Student: The target is a bacterial protein containing a CdiA C-terminal tRNA nuclease domain, possibly just one domain of it: MSKKYEVVVKTDLIDSPHDHEMTAAVILAHHFKTNVIFLRPERKKTPDIEANGTKWEVKSPKGDGRKTIDNNLRTARKQSHNIVIDLRRAKLHQKKAEARIRYYLASGPHDIKRLKIITKARKIIDIL

The starting binder is an antibody Fv: VH: EVQLVQSGAEVKKPGASVKVSCEASGYNITDYAINWVRQATGQGPEWMGWMKVKTGVKGYAQKFQGRVTLTGDTSISTAYMELSSLRSEDTAVYYCARDLEPPGRFGFLGSDLWGRGTLVTVSS VL: DIVMTQSPSILSASVGDRVTITCRASQTVGDYLAWYQQKPAEAPKLLIYKASTLQSGVPSRFSGSGSGTEFTLTISSLQPDDFGIYYCQQLRRYPVNFGQGTKVEIK

Structure prediction before any mutation:
Amino acid sequence: MSKKYEVVVKTDLIDSPHDHEMTAAVILAHHFKTNVIFLRPERKKTPDIEANGTKWEVKSPKGDGRKTIDNNLRTARKQSHNIVIDLRRAKLHQKKAEARIRYYLASGPHDIKRLKIITKARKIIDIL
Amino acid sequence: EVQLVQSGAEVKKPGASVKVSCEASGYNITDYAINWVRQATGQGPEWMGWMKVKTGVKGYAQKFQGRVTLTGDTSISTAYMELSSLRSEDTAVYYCARDLEPPGRFGFLGSDLWGRGTLVTVSS
Amino acid sequence: DIVMTQSPSILSASVGDRVTITCRASQTVGDYLAWYQQKPAEAPKLLIYKASTLQSGVPSRFSGSGSGTEFTLTISSLQPDDFGIYYCQQLRRYPVNFGQGTKVEIK
């Protein structure tokens, strides 16, 4: 039996994460080798999850264009300096999505400190 | 037939732990969240927490956080609730229950299937 | 925590009476409310969910209404099989707690 890391939901019930977000959290918990917590929103912006004291914003783009990547990164930066891009639902090919993320990071100033990708094979890639 | 089959009654001393099992029969336990609810004699039900056995994702009532552990095993269609550091106030019937979910998202609409309950008695 | 308060605590009524049980929430729960019936030595049985949707297999004499903080369970013509304890449960915010119960006795 594999080591079990817990994913704990602390949102209100009506703000519960969707199934794809729950799955992303399970993947991250195994990667971080720690519990992952879905945070209850507060008055100020609140990142989606916390792991080992680090708060992450998780985006799960569904589109097939480079603007999809850019838009997800732009909105995620408003919530956290630590970003996960979950590509499991993206229509854009994974290699193109990875390339677009790297291009975005290289093309101008940004305040992103950490960026991880969840691949379609459910693996984690560290971009930053 | 569709049912939740719980483990039998338990007698425990203060400070011990108890683990109650809940086996889904006649449906796929991975399709629904399992809630845990207890009820002391003469009292209303008290919600303890929930778990999706498929993913291991769970939530706890704050009152029980740190003492309750929810687990599951999809290969035998079973959810478990373990309560540690038992006190006499923990004497109750413990239920597992399946919740109806809203279309297209996670949430609870109400528990449409209940186990018969497991009496846990904590006495010094 | 949202406090769920039921009234009355005990209700005595005759067969055929229209019975009304009220549930009040200390803050809005929208329509995320369920009603249960519990008979002695049994688990609760779901009657109504989403405040007003009748659960499959529940007699049509049961109905629910309300939203926000005030909810009502109505039994249009009380039957002998309807005695027991009735509970409301809010399902908007954790902990998804129950009211204290209303015991319905048949005279």
């Amino acid at each position: 039996m594999s080591k079990k890391y817990e994913v704990v939901v602390k949102t209100d019930l009506i703000d519960s994460p969707h199934d794809h977000e729950m799955t992303a959290a399970v993947i991250l918990a195994h990667h971080f080798k720690t519990n992952v917590i879905f945070l209850r929103p507060e008055r100020k912006k609140t990142p989606d999850i916390e792991a080992n004291g680090t708060k992450w914003e998780v985006k799960s783009p569904k589109g097939d264009g480079r603007k999809t990547i850019d838009n997800n990164l732009r909105t995620a930066r408003k919530q956290s300096h630590n970003i996960v891009i979950d590509l499991r639902r993206a229509k854009l090919h994974q290699k193109k999505a990875e390339a677009r993320i790297r291009y975005y990071l290289a093309s101008g100033p940004h305040d992103i400190k950490r960026l991880k990708i969840i691949t379609k094979a459910r693996k984690i890639i560290d971009i930053l | 037939e569709v049912q939740l089959v719980q483990s039998g009654a338990e007698v425990k001393k203060p400070g011990a732990s108890v683990k109650v099992s809940c086996e889904a029969s006649g449906y796929n336990i991975t399709d629904y969240a399992i809630n845990w609810v207890r009820q002391a004699t003469g009292q209303g039900p008290e919600w303890m927490g929930w778990m999706k056995v498929k993913t291991g994702v769970k939530g706890y009532a704050q009152k029980f956080q740190g003492r309750v552990t929810l687990t599951g095993d999809t290969s035998i269609s079973t959810a478990y609730m373990e309560l540690s550091s038992l006190r006499s106030e923990d004497t109750a019937v413990y239920y597992c229950a399946r919740d109806l979910e809203p279309p297209g998202r996670f949430g609870f609409l109400g528990s449409d299937l209940w186990g018969r309950g497991t009496l846990v008695t904590v006495s010094s | 925590d949202i406090v769920m308060t039921q009234s009355p605590s005990i209700l005595s009524a005759s067969v055929g009476d229209r019975v009304t049980i009220t549930c009040r929430a200390s803050q809005t729960v929208g329509d995320y409310l369920a009603w249960y019936q519990q008979k002695p030595a049994e688990a609760p049985k779901l009657l109504i969910y989403k405040a007003s949707t009748l659960q499959s297999g529940v007699p049509s004499r049961f109905s629910g209404s309300g939203s926000g903080t005030e909810f009502t369970l109505t039994i249009s013509s009380l039957q002998p099989d309807d005695f027991g304890i009735y509970y409301c449960q809010q399902l908007r915010r954790y902990p998804v707690n129950f009211g204290q119960g209303t015991k319905v006795e048949i005279k």

Where do they meet?

Tutor: The site spans strand residues E6 to V9, the following loop from K10 to H18, and a helix bearing D19, M22, T23 and V26. Target residues have no prefix, while H: and L: mark the heavy and light chains, each numbered sequentially. All structures and binding changes here come from prediction, not experiment.

Student: What does trial 1 do, with K to F at position H:58, F to L at H:106, G to E at H:107 and L to R at L:91?

Tutor: Predicted affinity decreases sharply. Originally, H:K58 in CDR-H2 forms a salt bridge with E6 and pairs its backbone with V7 and V9, while H:F106 in CDR-H3 rests against S16 and M22. The variant has no reliable pose. Losing the charge pair may hurt, as may placing charges near hydrophobic L13.

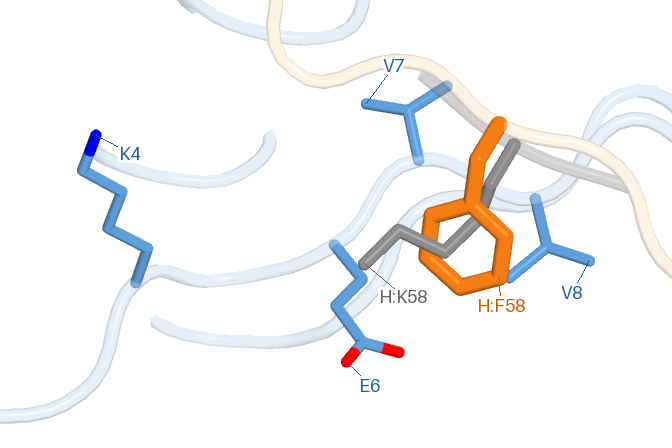
K to F at H:58 near K4, E6, V7 and V8, with the old side chain gray, the new one orange and the target blue. These views use one predicted model apiece and draw its polar contacts as dashes; a bond that most other predictions lack is treated as absent in the text.

Student: Trial 2 has K to P at position H:52, K to R at H:58, F to S at H:108 and R to D at L:93. What happens?

Tutor: These mutations are expected to reduce affinity greatly, and the placement becomes uncertain. Proline cannot reproduce the H:K52 salt bridge with D19, serine offers L13 little hydrophobic surface, and aspartate could repel D12, the partner of L:R93 in CDR-L3. Any of these could contribute.

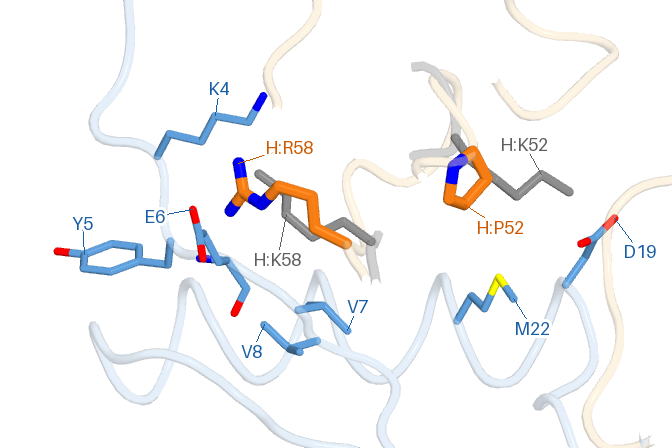
K to R at H:58 and K to P at H:52, overlaid on the earlier pose near K4 to V8, D19 and M22.

Student: And trial 3, with T to L at position H:55, D to L at H:99, L to Y at L:91 and R to Y at L:92?

Tutor: Predicted affinity increases, making this the working design. H:L55 brushes M22, T23 and V26, where threonine reaches only V26, perhaps suiting this largely hydrophobic helix face. L:Y92 keeps arginine's contact with I14 but loses a backbone hydrogen bond to L13. L:Y91 still only grazes L13, and H:L99 makes no lasting contact, so no single mutation clearly explains the gain.

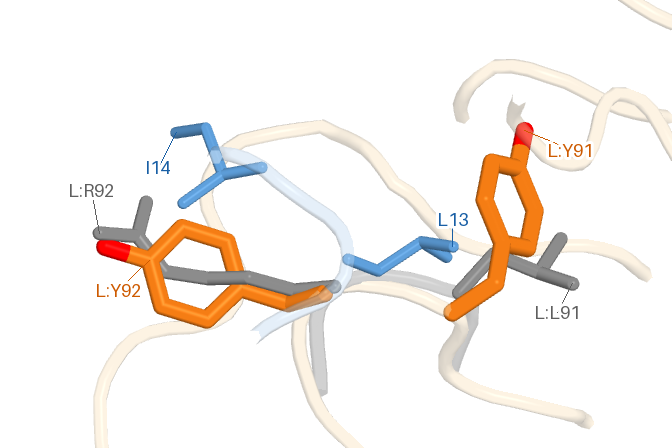
R to Y at L:92 and L to Y at L:91, beside L13 and I14.

Student: Trial 4 brings R to K at position H:105, F to Y at H:106, Y to R at L:91 and Y to D at L:92.

Tutor: There is a large decrease in predicted affinity. H:R105 touches H18 and hydrogen-bonds to the S16 backbone, whereas lysine holds neither. H:Y106 trades L13, S16 and M22 for I14, and L:R93 loses its salt bridge. A backbone bond from L:D92 to I14 apparently cannot compensate.

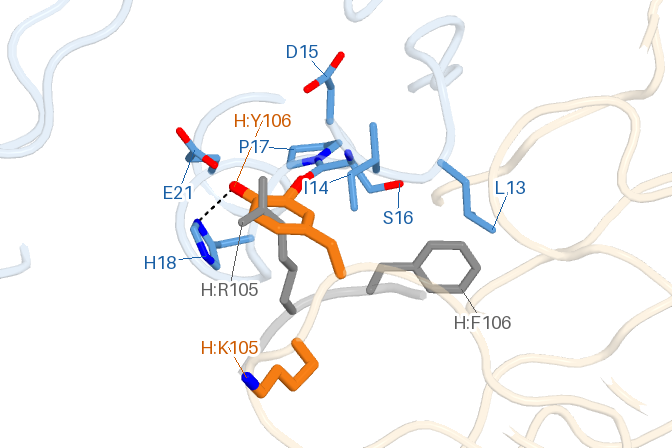
F to Y at H:106 and R to K at H:105 near L13 to H18 and E21, with the old binder overlaid on the new pose.

Student: What about V to W at position H:57 and R to L at H:105 in trial 5?

Tutor: The pair is expected to reduce affinity severely, leaving no trustworthy pose. H:V57 sits against V7 and M22, where tryptophan may be too bulky, and leucine cannot supply the side-chain hydrogen bond of H:R105.

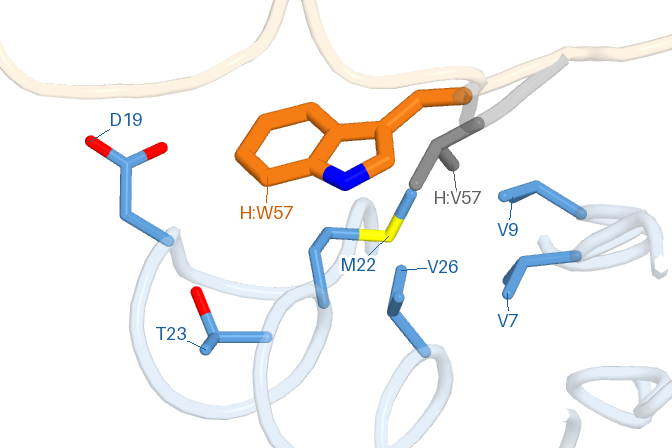
V to W at H:57 among V7, V9, D19, M22, T23 and V26.

Student: Trial 6 makes Y to F at position L:32, Y to W at L:91, R to K at L:93 and Y to W at L:94. How does it fare?

Tutor: Predicted affinity decreases steeply, with no dependable placement. In the working design, L:Y32 of CDR-L1 meets I14, L:R93 pairs with D12, and L:Y94 lies against T11 and L13. Each swap keeps its chemical class, but the larger rings might crowd this loop.

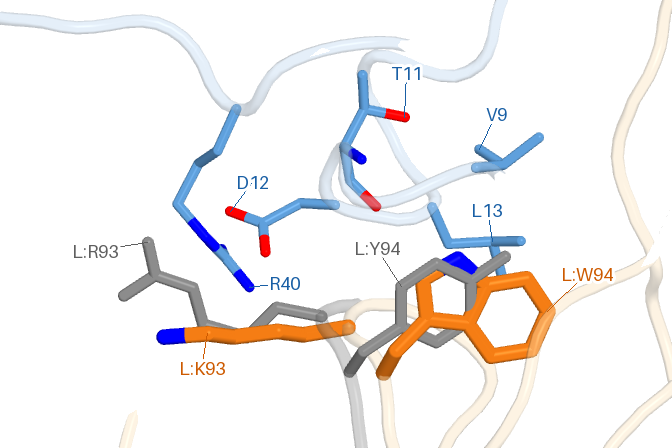
Y to W at L:94 and R to K at L:93, near V9, T11, D12, L13 and R40.

Student: And L to G at position H:55 with Y to F at L:94, in trial 7?

Tutor: Expected affinity decreases substantially. H:G55 gives up the light contacts with M22 and T23, only skimming K4 and V26, while L:F94 retains L13 but loses T11. Reduced coverage at both places may outweigh a new backbone bond between H:G104 and D19.

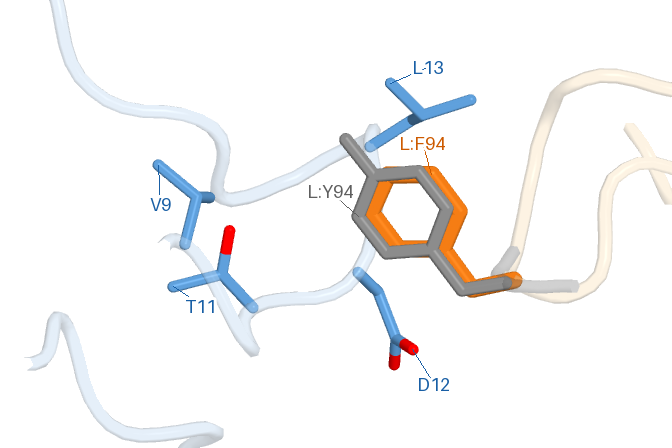
Y to F at L:94 beside V9, T11, D12 and L13.

Student: Trial 8 is R to G at both positions H:105 and L:93.

Tutor: That is expected to reduce affinity. The arginines' contacts with S16, H18 and D12 give way to faint touches on D19 and L13. The lost hydrogen bond and salt bridge are plausible causes, even though L:R93 also lies near the like-charged R40.

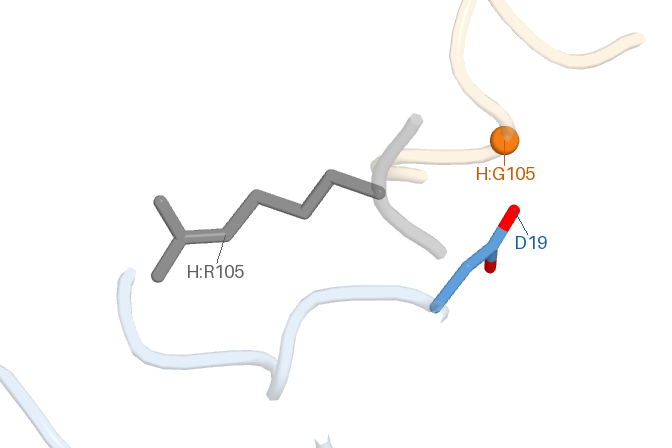
R to G at H:105 near D19, with the old binder superimposed on the new pose.

Student: What follows from G to N at position H:56, G to N at H:107 and Y to R at L:94 in trial 9?

Tutor: Together they are expected to enhance affinity, and all join the working design. L:R94 exchanges tyrosine's packing for hydrogen bonds to the V9 and T11 backbone, contact with K10, and a bond from its own backbone to D12. Arginine's long reach and hydrogen-bond donors seem suited to this loop. H:N56 also bonds to the Y5 backbone and H:N107 grazes L13, so the credit cannot be assigned to one mutation.

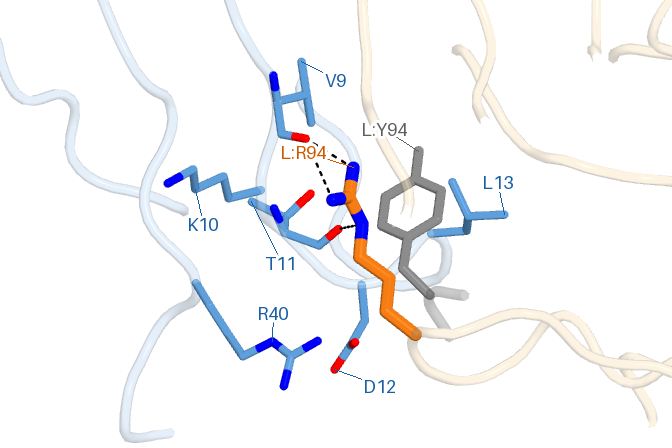
Y to R at L:94 alongside V9 to L13 and R40.

Student: Trial 10 pairs V to A at position H:57 with F to Y at H:106. What is the result?

Tutor: Predicted affinity decreases. H:A57 keeps V7 but no longer reaches M22. H:Y106 leaves L13, adding backbone bonds with S16 and P17 and packing against D19. Meanwhile H:K52 loses both D19 and M22, which may cost more than the new contacts provide.

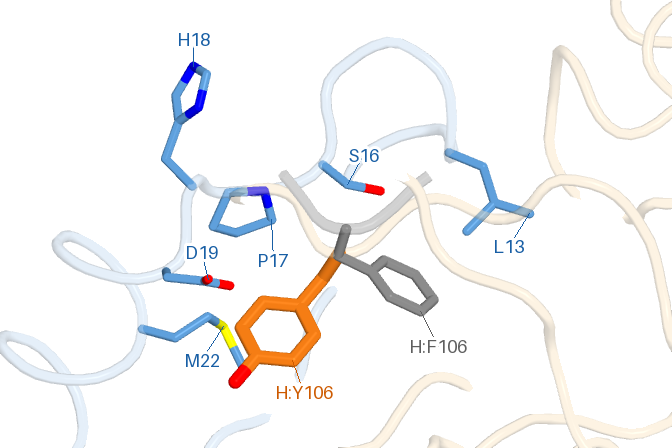
F to Y at H:106 near L13, S16 to D19 and M22.

Student: In trial 11, we have V to A at position H:57, G to P at H:59, Y to E at L:92 and R to W at L:94.

Tutor: A major reduction in affinity is expected, and no convincing pose emerges. Tryptophan is unlikely to reproduce the hydrogen bonds of L:R94, and glutamate is a poor partner for I14. Proline might also distort the backbone beside H:K58.

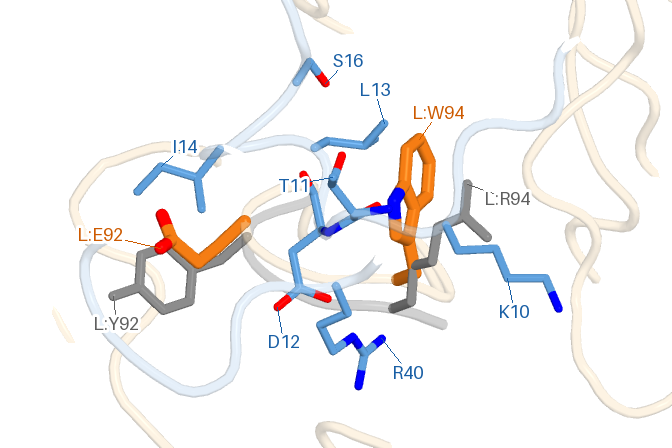
R to W at L:94 and Y to E at L:92, placed on the earlier pose near K10 to I14, S16 and R40.

Student: How about trial 12, with I to F at position H:29 and V to S at L:96?

Tutor: Predicted affinity increases, and the working design takes both. The contacts offer no direct explanation: H:29 in CDR-H1 has no stable target contact either way, and L:S96 touches L13 less than valine does. The effect may be indirect. H:F106 regains S16 and bonds to D19 through its backbone, and H:N56 settles against E6, although hydrogen bonds to Y5, V9 and H18 disappear.

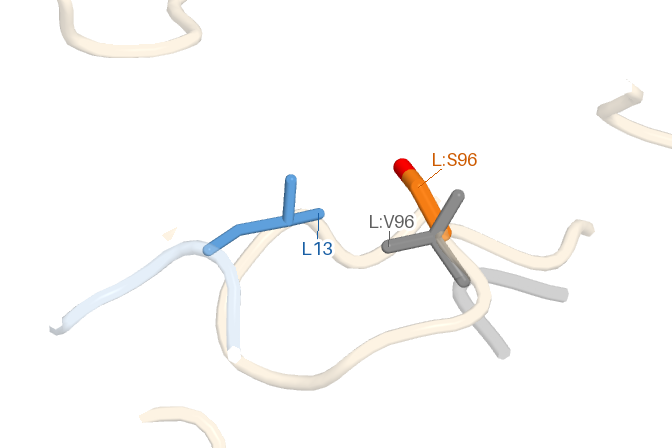
V to S at L:96 next to L13.

Student: Trial 13 combines W to V at position H:50, R to S at H:105, Y to I at L:91 and R to K at L:93.

Tutor: Expected affinity decreases by a wide margin. H:W50 in CDR-H2 covers V9, which valine fails to reach, and L:K93 touches D12 without the salt bridge. H:S105 still meets H18, but H:F106 shifts toward V9 and H:K52 loses M22. The damage may be spread across the site.

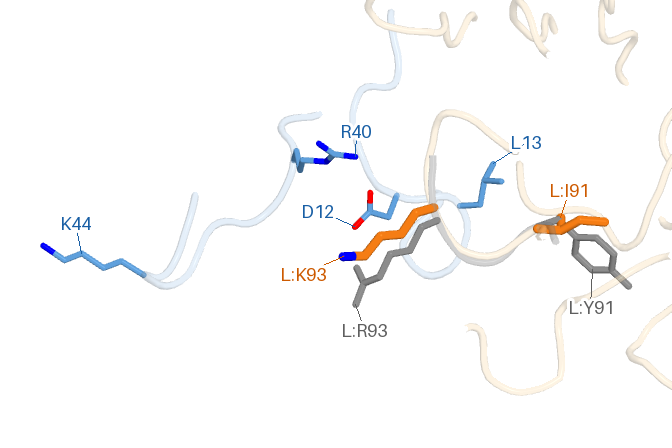
R to K at L:93 and Y to I at L:91, near D12, L13, R40 and K44.

Student: What do N to G at position H:56 and Y to R at L:92 do in trial 14?

Tutor: Restoring these starting residues is expected to reduce affinity. H:G56 loses asparagine's contact with E6 and backbone bond to V7. L:R92 still lies against I14, but lacks the backbone bonds that L:Y92 now makes with L13 and I14. These side chains may help by positioning the main chain.

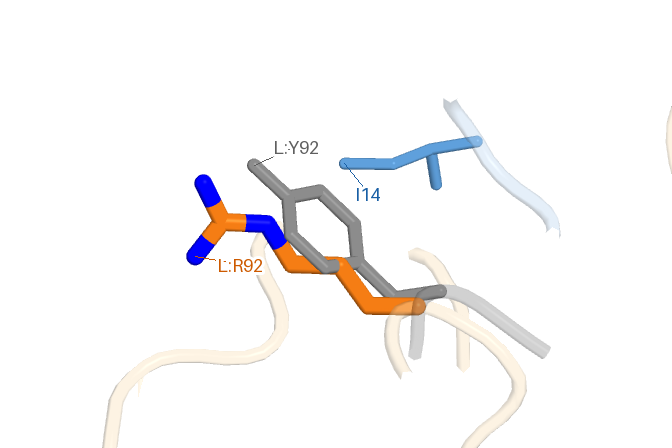
Y to R at L:92 beside I14.

Student: And trial 15, L to F at position H:55 with R to K at L:94?

Tutor: Here predicted affinity decreases. H:F55 presses on D19 and M22 more than leucine does, and L:K94 bonds to the V9 and T11 backbone but exchanges K10 contact for L13. Both look reasonable locally, yet H:N56 loses E6 and H:F106 loses its bond to D19, hinting at a cost to their neighbors.

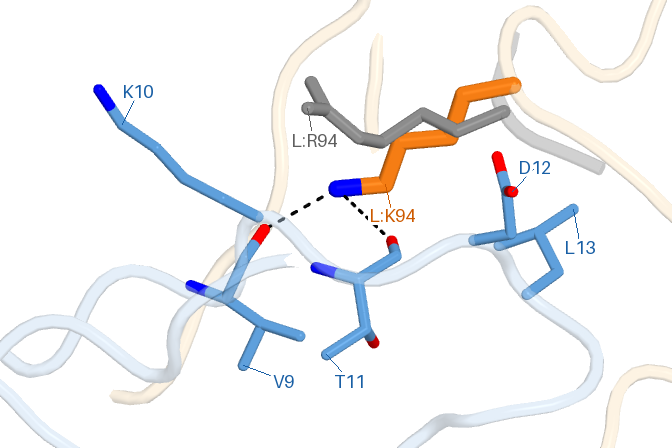
R to K at L:94 alongside V9 to L13.

Student: Trial 16 applies V to A at position H:57 and F to Y at H:106 to the present working design.

Tutor: As in trial 10, the pair is expected to reduce affinity. This time H:A57 retains both V7 and M22, and H:Y106 again bonds with S16 and P17. H:K52 loses M22 in both trials, a possible shared cause. Extra hydrogen bonds evidently do not guarantee a better prediction.

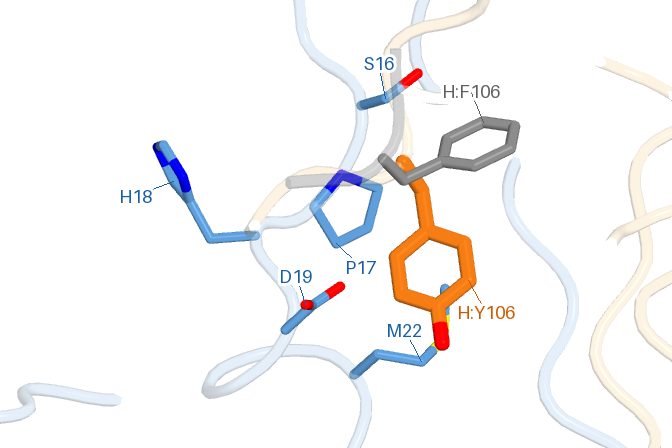
F to Y at H:106 near S16 to D19 and M22.

Student: What about V to Y at position H:57, K to M at H:58 and Y to D at L:92 in trial 17?

Tutor: Predicted affinity decreases drastically, and the pose is unresolved. Tyrosine may crowd V7 and M22, methionine cannot form the E6 salt bridge, and aspartate puts a charge beside hydrophobic I14.

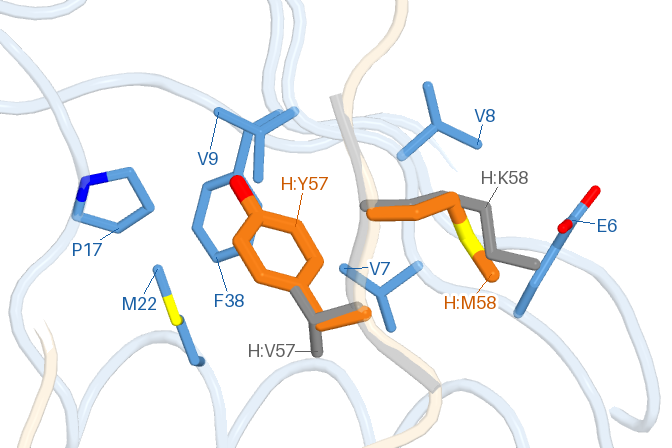
V to Y at H:57 and K to M at H:58, set on the earlier pose near E6 to V9, P17, M22 and F38.

Student: Which design comes out best?

Tutor: The one from trial 12, which also carries the mutations of trials 3 and 9. Its modelled interface is confident, and its predicted affinity is far above that of the start: VH: EVQLVQSGAEVKKPGASVKVSCEASGYNFTDYAINWVRQATGQGPEWMGWMKVKLNVKGYAQKFQGRVTLTGDTSISTAYMELSSLRSEDTAVYYCARLLEPPGRFNFLGSDLWGRGTLVTVSS VL: DIVMTQSPSILSASVGDRVTITCRASQTVGDYLAWYQQKPAEAPKLLIYKASTLQSGVPSRFSGSGSGTEFTLTISSLQPDDFGIYYCQQYYRRPSNFGQGTKVEIK

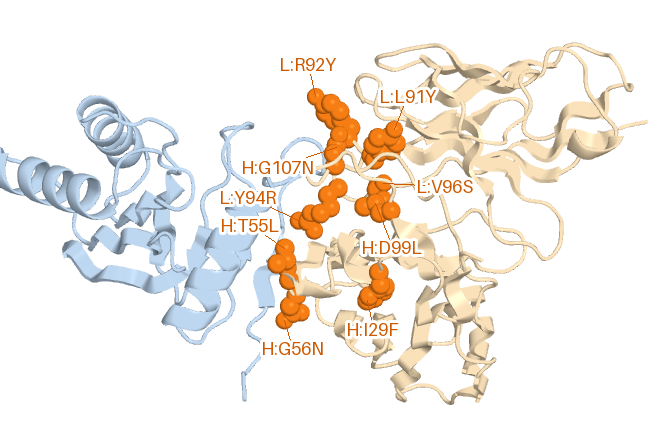
The final complex, with the target pale blue, the binder pale orange and the side chains that differ from the start as orange spheres.

Student: So what does this target want from a binder?

Tutor: Along the strand, the predictions favor tryptophan at H:50 over V9, compact valine at H:57 between V7 and M22, and asparagine at H:56 and lysine at H:58 for backbone pairing and contact with E6. At the helix, they favor H:K52 opposite D19, H:F106 on M22 and leucine at H:55. The loop is best served by aromatics at H:108, L:32 and L:92 against L13 and I14, with arginines at L:93 for D12, L:94 for the backbone and H:105 for H18.

They argue against large rings at H:57, acids at L:92, tyrosine at H:106 and giving up the salt bridges. Even exchanging arginine and lysine appears only in variants with lower predicted affinity. Since every trial combines mutations, these preferences remain inferences about individual positions.